Student: The target is the phosphocarrier protein HPr from Chlamydiales: MKKFSFAVTVTSPQGLHTRPATFIVKLLKGFSSTVTFTFNGETVNAKSVMNILLLAADQNSKIEVTVEGSDADLLKESLIKVFEQGFMERCNGG

The starting nanobody, numbered sequentially along its chain, is: QVQLQESGGGLVQAGGSLRLSCAASGNTFSGDTMGWYRQAPGKEREFVAAISIFGITLYADSVKGRFTISRDNAKNTVYLQMNSLKPEDTAVYYCASFGKNYWGQGTQVTVSS

The predicted pose of the binder on its target:
């Protein structure tokens, strides 16, 4: 079991609103590792859209991500790419 | 339940190419990160490549630039295109469903020099 933390930065102009939050949760549910987001002292289970929305993370917010599990490294790489690519509309399912 | 069936393995000379396929059945293929692991004789199973539901790909350093993973969600199928094969790529290749923690039975890839 690997456990570690890393940071991602919100680049979406409207922050982590419903659309990017849904995108993130769909991605994260494809992994067996547990994952939490911490922002402004609040830590939430990131596999819930409601939990991500509760962070109220605006553009340029720096979120600490903690992952634990056998696929934690793969989760980290996938999540970093998603945040770097900005949850754009052209990234739809398929 | 997700059931995974690999195909496309075989014997190939170094420098050659193979294309592996993994057909998935069950309820959650389109929602899951799919990928490939491999296990060479006497070694631990190691990660090869993964692809998310949104087409985001990850590769082991040892295969970057030579292997390409893709998925066809309409067919519930994941592909691994393996180019410029080397003898050290010899292994049983397993298709994996990361979210469900399912594994296929494996397909043998043997690369001769």

All structures and binding effects here are predicted, and none is measured.

Does the swap F98Y favour or disfavour binding?

Tutor: It disfavours predicted binding. The binder's F98, in CDR3, rests against the target's F31 and L74, whereas the tyrosine candidate has no reliable pose. An added hydroxyl may suit that greasy patch poorly in this arrangement. The starting design remains the running best.

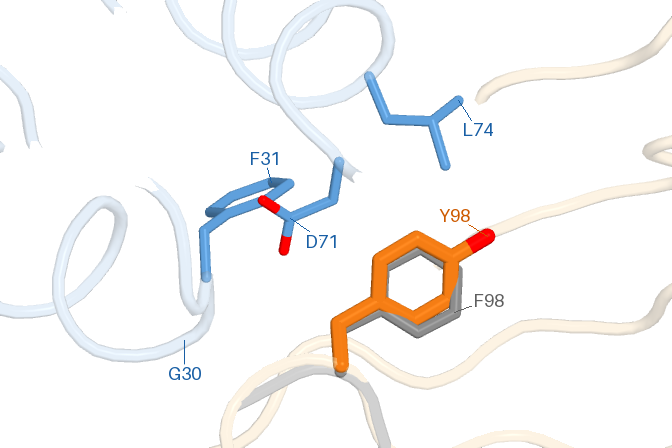
F98Y beside target G30, F31, D71 and L74, with the old side chain gray, the new one orange and target residues blue. The close-ups each come from a single predicted structure, whose polar contacts are dashed; the description keeps to bonds found in a majority of the models.

Student: Will the target be bound less tightly after F54I/I56V?

Tutor: No, the prediction is more tightly, and this becomes the running best. Both swaps shrink hydrophobic side chains in CDR2, and the pose shifts. Position 54 keeps target F23 and L27 and trades K26 for S78 and K81. Position 56 keeps K81, leaves V82 and picks up L74, E77 and S78.

Elsewhere, binder T33 gains a hydrogen bond to the target's G30 backbone, binder S52 gains one to S78, and binder I53 reaches L27. Binder F47 loses target L74, binder L58 loses E77, and binder T57 gives up its backbone bond to K81. Compact side chains may seat the loop better against the helices, though neither swap can be credited alone.

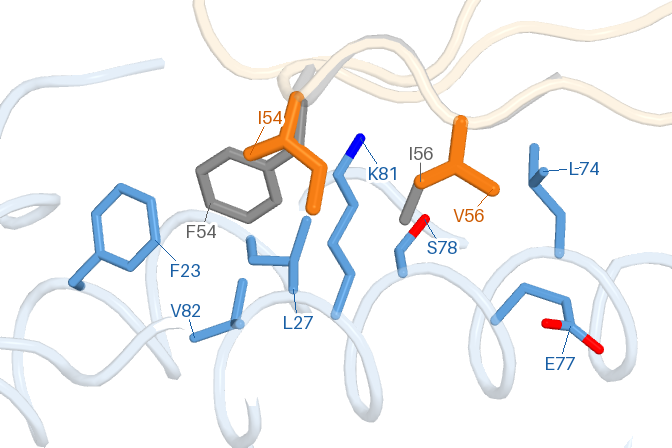
F54I/I56V, with the old binder overlaid on the new pose, near target F23, L27, L74, E77, S78, K81 and V82.

Student: In which direction does L58S/F98Y push binding?

Tutor: Upward, in the prediction, so both are carried forward. The small serine only grazes target L74, which leucine leaned on, and binder I54 loses target L27. Since the pose shift, position 98 lies against target D71 with either ring, a more polar setting that may explain why tyrosine is now tolerated. The contacts don't explain the gain itself.

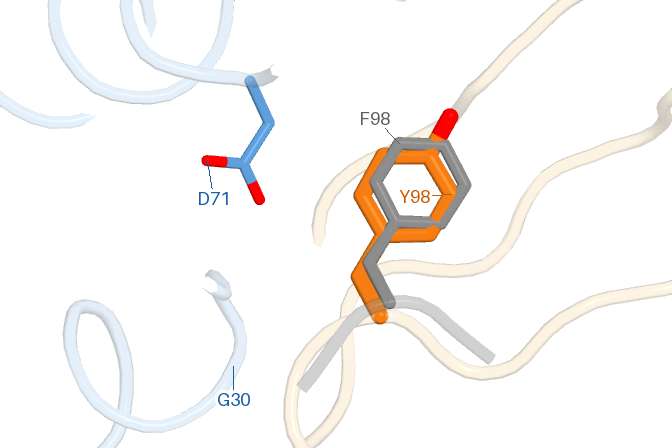
F98Y with target G30 and D71.

Student: What consequence does D32L have for binding?

Tutor: Predicted binding becomes much weaker. The binder's D32, in CDR1, only brushes target G30, yet with leucine no dependable pose emerges. Removing the negative charge may matter more than that light contact suggests.

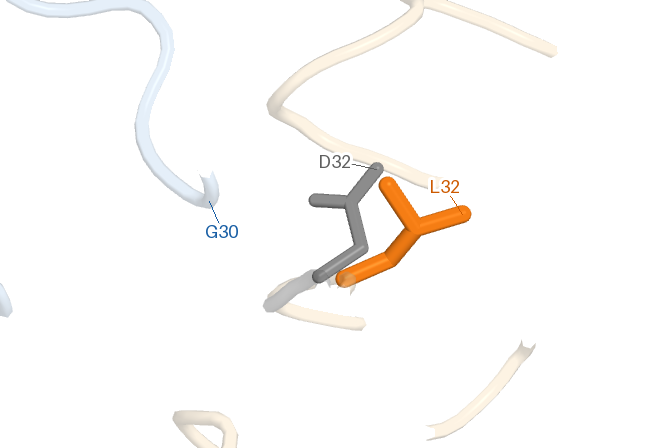
D32L next to target G30.

Student: Is I51F favourable or unfavourable?

Tutor: It is predicted to be strongly unfavourable. The binder's I51, in CDR2, scarcely meets target L74, and the candidate has no trustworthy placement. This position usually faces a nanobody's core, so a bulky ring could distort the loop's base.

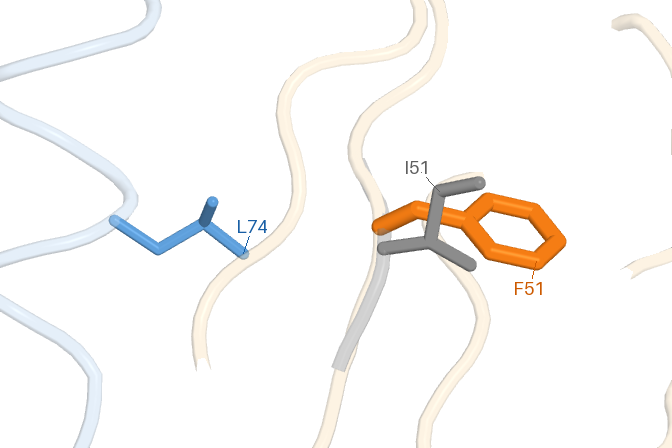
I51F with target L74.

Student: Is the target held less tightly after D32H?

Tutor: Yes, far less tightly, by prediction. Histidine skims target K29 as well as G30, and binder S52 gains target F31 and L74. But binder G99 loses its backbone hydrogen bond with G30, while binder I53 and I54 lose K26 and F23 respectively. Replacing the acid seems to unsettle the other loops too.

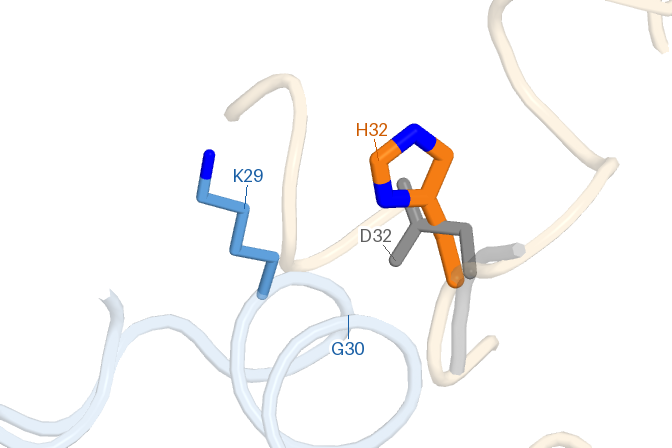
D32H beside target K29 and G30.

Student: Which way does G99F move binding?

Tutor: Sharply downward, as modelled. The binder's G99 bonds backbone to backbone with target G30, and phenylalanine leaves no credible pose. Such a close approach probably depends on glycine's flexibility and lack of a side chain.

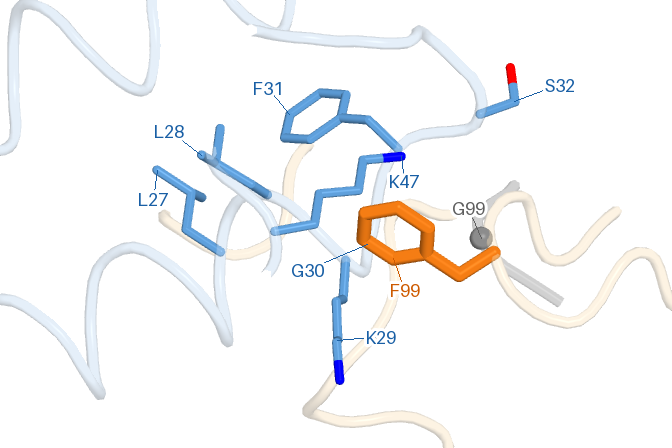
G99F overlaid on the earlier pose, among target L27, L28, K29, G30, F31, S32 and K47.

Student: What does D32Y/A50M do to binding?

Tutor: Binding is expected to become much weaker, and the complex has no convincing arrangement. Binder D32 lightly touches target G30, and binder A50, in CDR2, does the same with L74. Losing the acid could be enough, although methionine might also crowd L74.

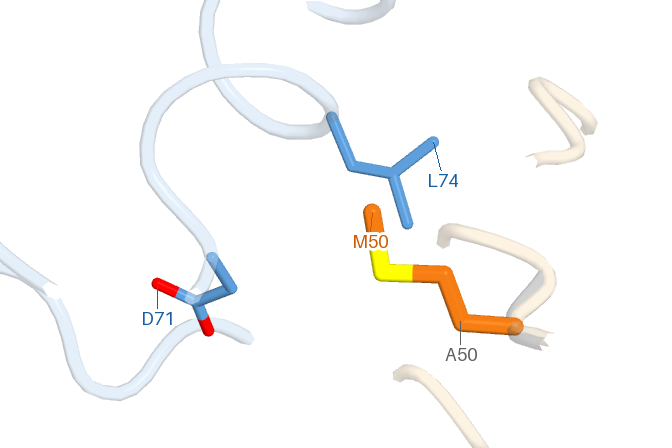
A50M overlaid on the earlier pose, with target D71 and L74.

Student: Does D32G/T57Y help or hinder binding?

Tutor: It greatly hinders predicted binding. Glycine still grazes target G30, and the CDR2 tyrosine adds a faint touch of E77 to that of L74. Binder I53 and I54 again lose target K26 and F23. That echoes the histidine candidate and points toward position 32, but the tyrosine may contribute.

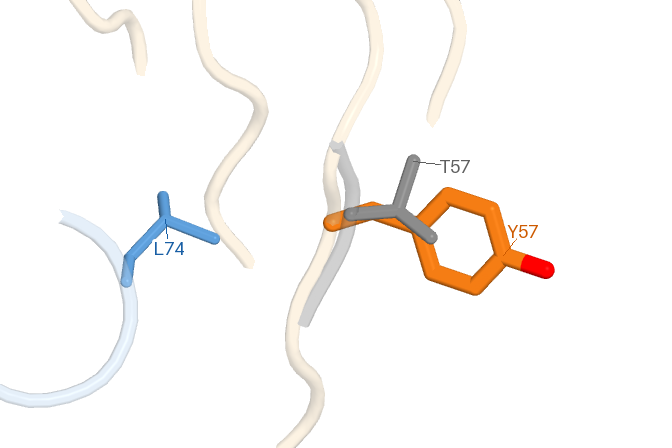
T57Y with target L74.

Student: Will binding be looser after T33A?

Tutor: No, it is predicted to be tighter, giving a new running best. In CDR1, alanine gives up threonine's side-chain hydrogen bond to target G30 but keeps the backbone bond and the contact with F31. Binder S52 gains target L74 and binder I54 regains L27, while binder I53 loses K26. A smaller side chain may let the surfaces settle together, outweighing the lost bond.

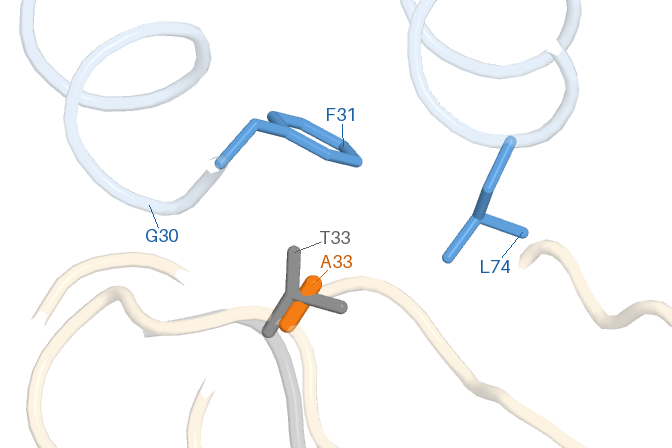
T33A with target G30, F31 and L74.

Student: In which direction does G31Q/Y98R take binding?

Tutor: Downward, according to the prediction, so neither is kept. The CDR1 glutamine skims target K26 and G30 just as glycine does. Arginine replaces the ring's contact with target D71 by a hydrogen bond to S70, and binder I53 recovers K26. The ring may be worth more than that bond, or the loop may miss its glycine.

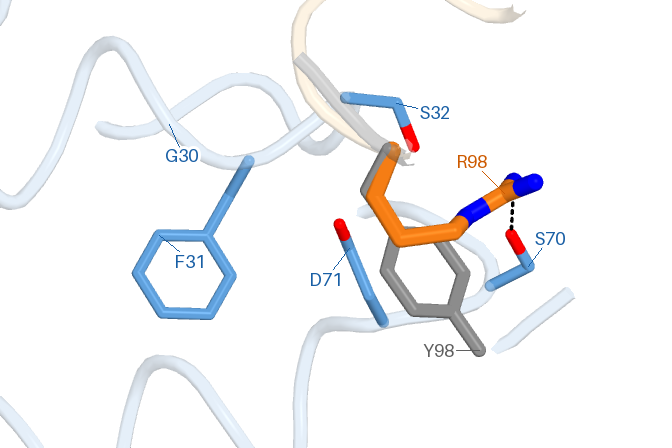
Y98R near target G30, F31, S32, S70 and D71.

Student: What follows for binding from D32Q/S58F?

Tutor: Modelled binding becomes far weaker, with no reliable pose. Binder D32 lies at the edge of target K29 and G30, and binder S58 at the edge of L74. Glutamine is polar but uncharged, and phenylalanine adds considerable bulk, so either could be responsible.

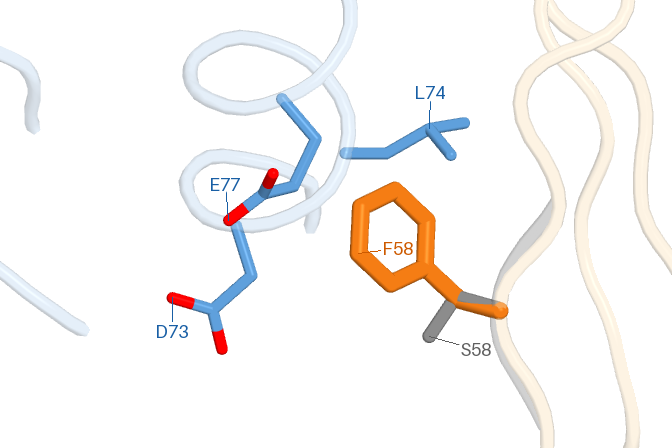
S58F overlaid on the earlier pose, with target D73, L74 and E77.

Student: Does V56L/G99T favour or disfavour binding?

Tutor: It strongly disfavours binding in the prediction, and no firm placement is found. Binder V56 nestles among target L74, E77, S78 and K81, where leucine may be too long. Threonine may obstruct binder G99's backbone bond to target G30. Their effects can't be separated.

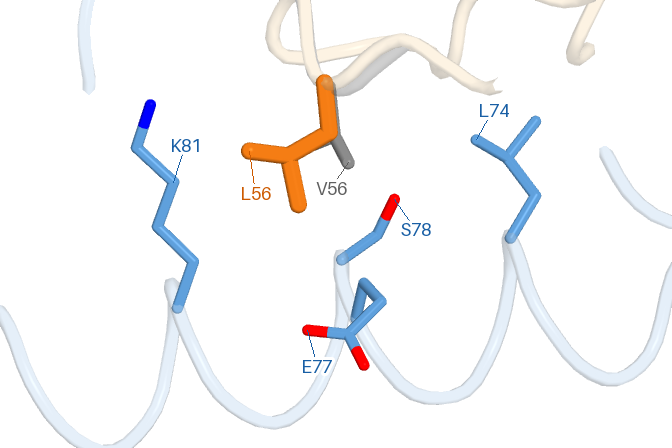
V56L overlaid on the earlier pose, with target L74, E77, S78 and K81.

Student: Is the target bound less tightly with G55L/T57V?

Tutor: No, about equally tightly, as computed, and the running best stands. In CDR2, position 55 makes no lasting contact as either glycine or leucine. Valine resembles threonine in shape and brushes target L74 in the same way.

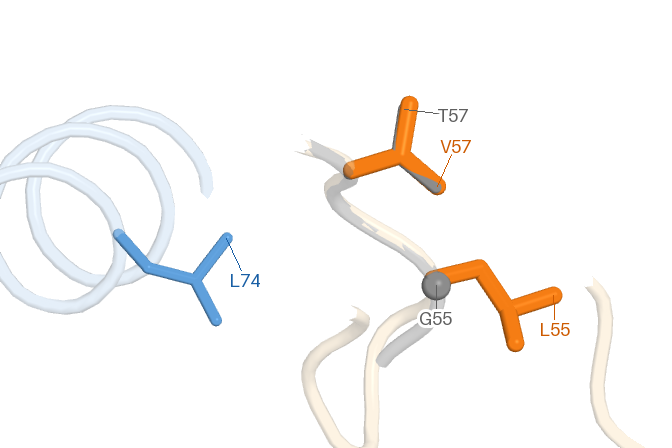
G55L/T57V with target L74.

Student: Where does T28S/T57V push binding?

Tutor: Nowhere; predicted binding stays roughly put, and neither swap is kept. Binder position 28, in CDR1, has no sustained contact before or after, and V57 adds only a glancing touch of target E77 alongside L74. Threonine's hydroxyl at 57 again appears dispensable.

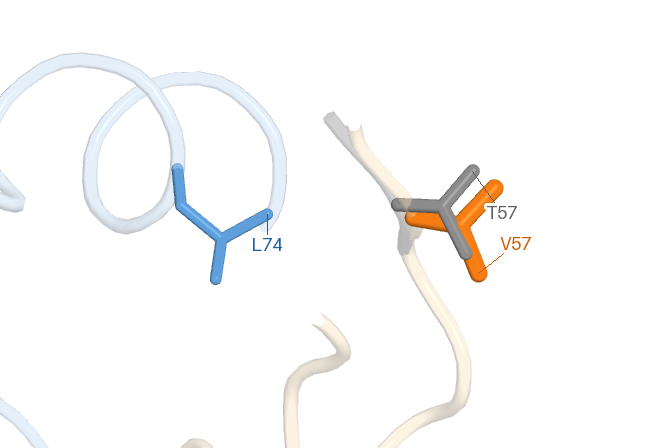
T57V beside target L74.

Student: What is the consequence of A33S/I51F?

Tutor: Predicted binding becomes much weaker, and the pose is uncertain. Binder A33 bonds to the target's G30 backbone and sits against F31, while binder I51 hardly reaches L74. Since I51F alone is already very damaging in an earlier design, this says little about serine at 33.

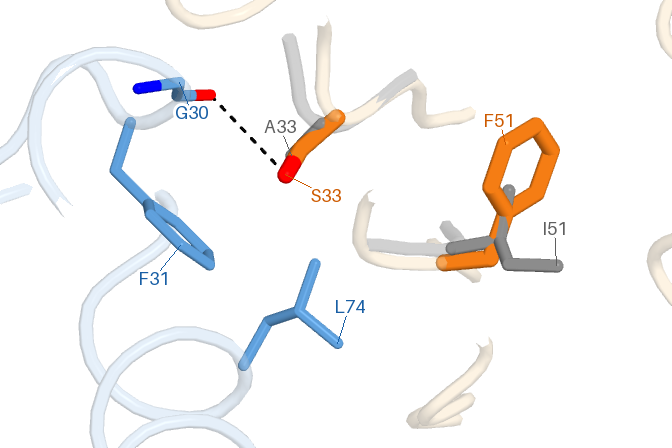
A33S/I51F with target G30, F31 and L74.

Student: Does D32E/Y98F work for or against binding?

Tutor: It favours predicted binding and becomes the running best. Glutamate grazes target K29 and G30 as aspartate does, phenylalanine stays against D71, and binder I54 loses L27, so the contacts don't account for the gain or assign it to either swap. Still, glutamate is the only replacement tried at 32 that keeps the negative charge, and the only one in an improved candidate. Attraction to target K29 is plausible, though no salt bridge is modelled.

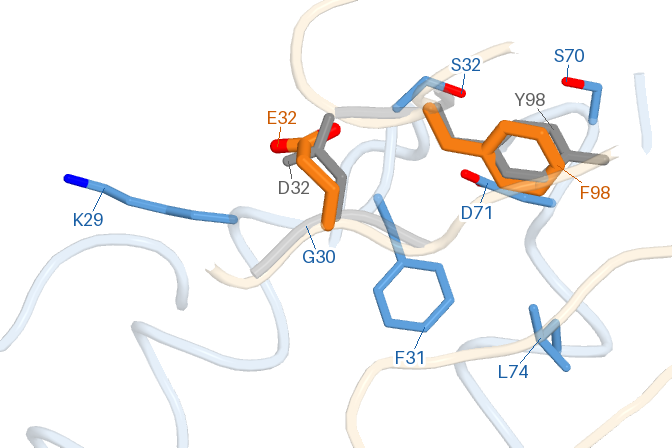
D32E/Y98F among target K29, G30, F31, S32, S70, D71 and L74.

Student: Will the target be held less tightly after S58Y?

Tutor: Yes, far less tightly in the prediction, with no dependable pose. Binder S58 only skims target L74, and a large ring probably lacks room there. That also fits the earlier candidate with phenylalanine at this position.

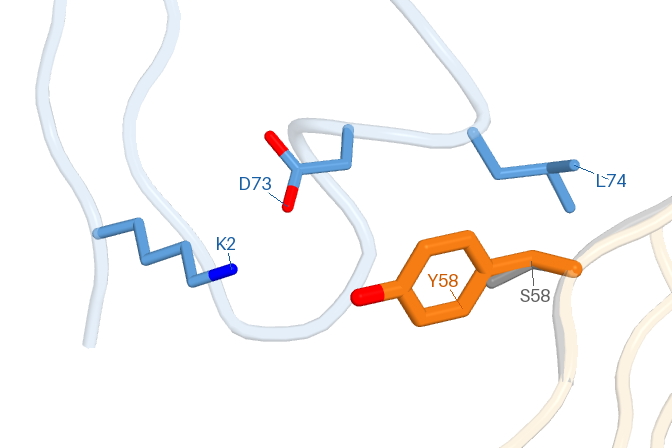
S58Y overlaid on the earlier pose, with target K2, D73 and L74.

Student: Which design is best overall?

Tutor: The one carrying D32E/T33A/F54I/I56V/L58S, with F98 restored. It has a confidently modelled interface and is predicted to bind far better than the start. Its sequence is: QVQLQESGGGLVQAGGSLRLSCAASGNTFSGEAMGWYRQAPGKEREFVAAISIIGVTSYADSVKGRFTISRDNAKNTVYLQMNSLKPEDTAVYYCASFGKNYWGQGTQVTVSS

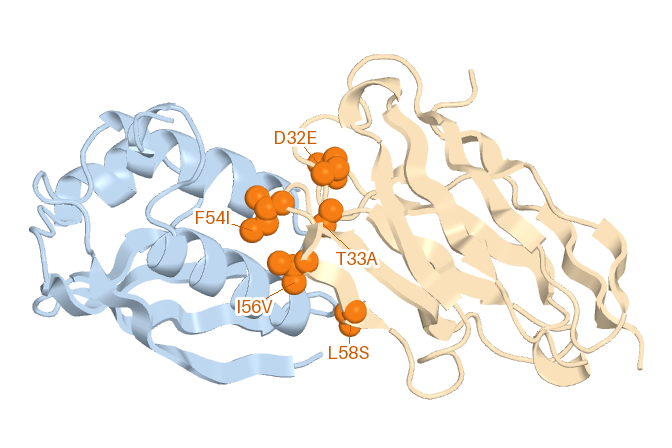
The whole final complex, with the target pale blue, the binder pale orange and side chains that differ from the start as orange spheres.

Student: What does this target want from a binder?

Tutor: The predictions favour a close fit made with small side chains. Binder A33 and G99 both hydrogen-bond through their backbones to target G30, with A33 also against F31, so alanine and glycine suit those places. CDR2 covers a target helix: binder S52 contacts L74 and bonds to S78, binder I54 meets S78, K81 and V82, and binder V56 meets L74, E77 and S78. That calls for a small hydrogen-bonding residue at 52 and compact, branched hydrophobic ones at 54 and 56.

The predictions also favour an acid at binder position 32, serine at 58 and an aromatic ring at 98 against target D71. Positions 28, 55 and 57 tolerate the swaps to serine, leucine and valine respectively. What they suggest avoiding is losing the charge at 32 or putting bulky rings at 51, 58 or 99, even where the existing side chain hardly contacts the target.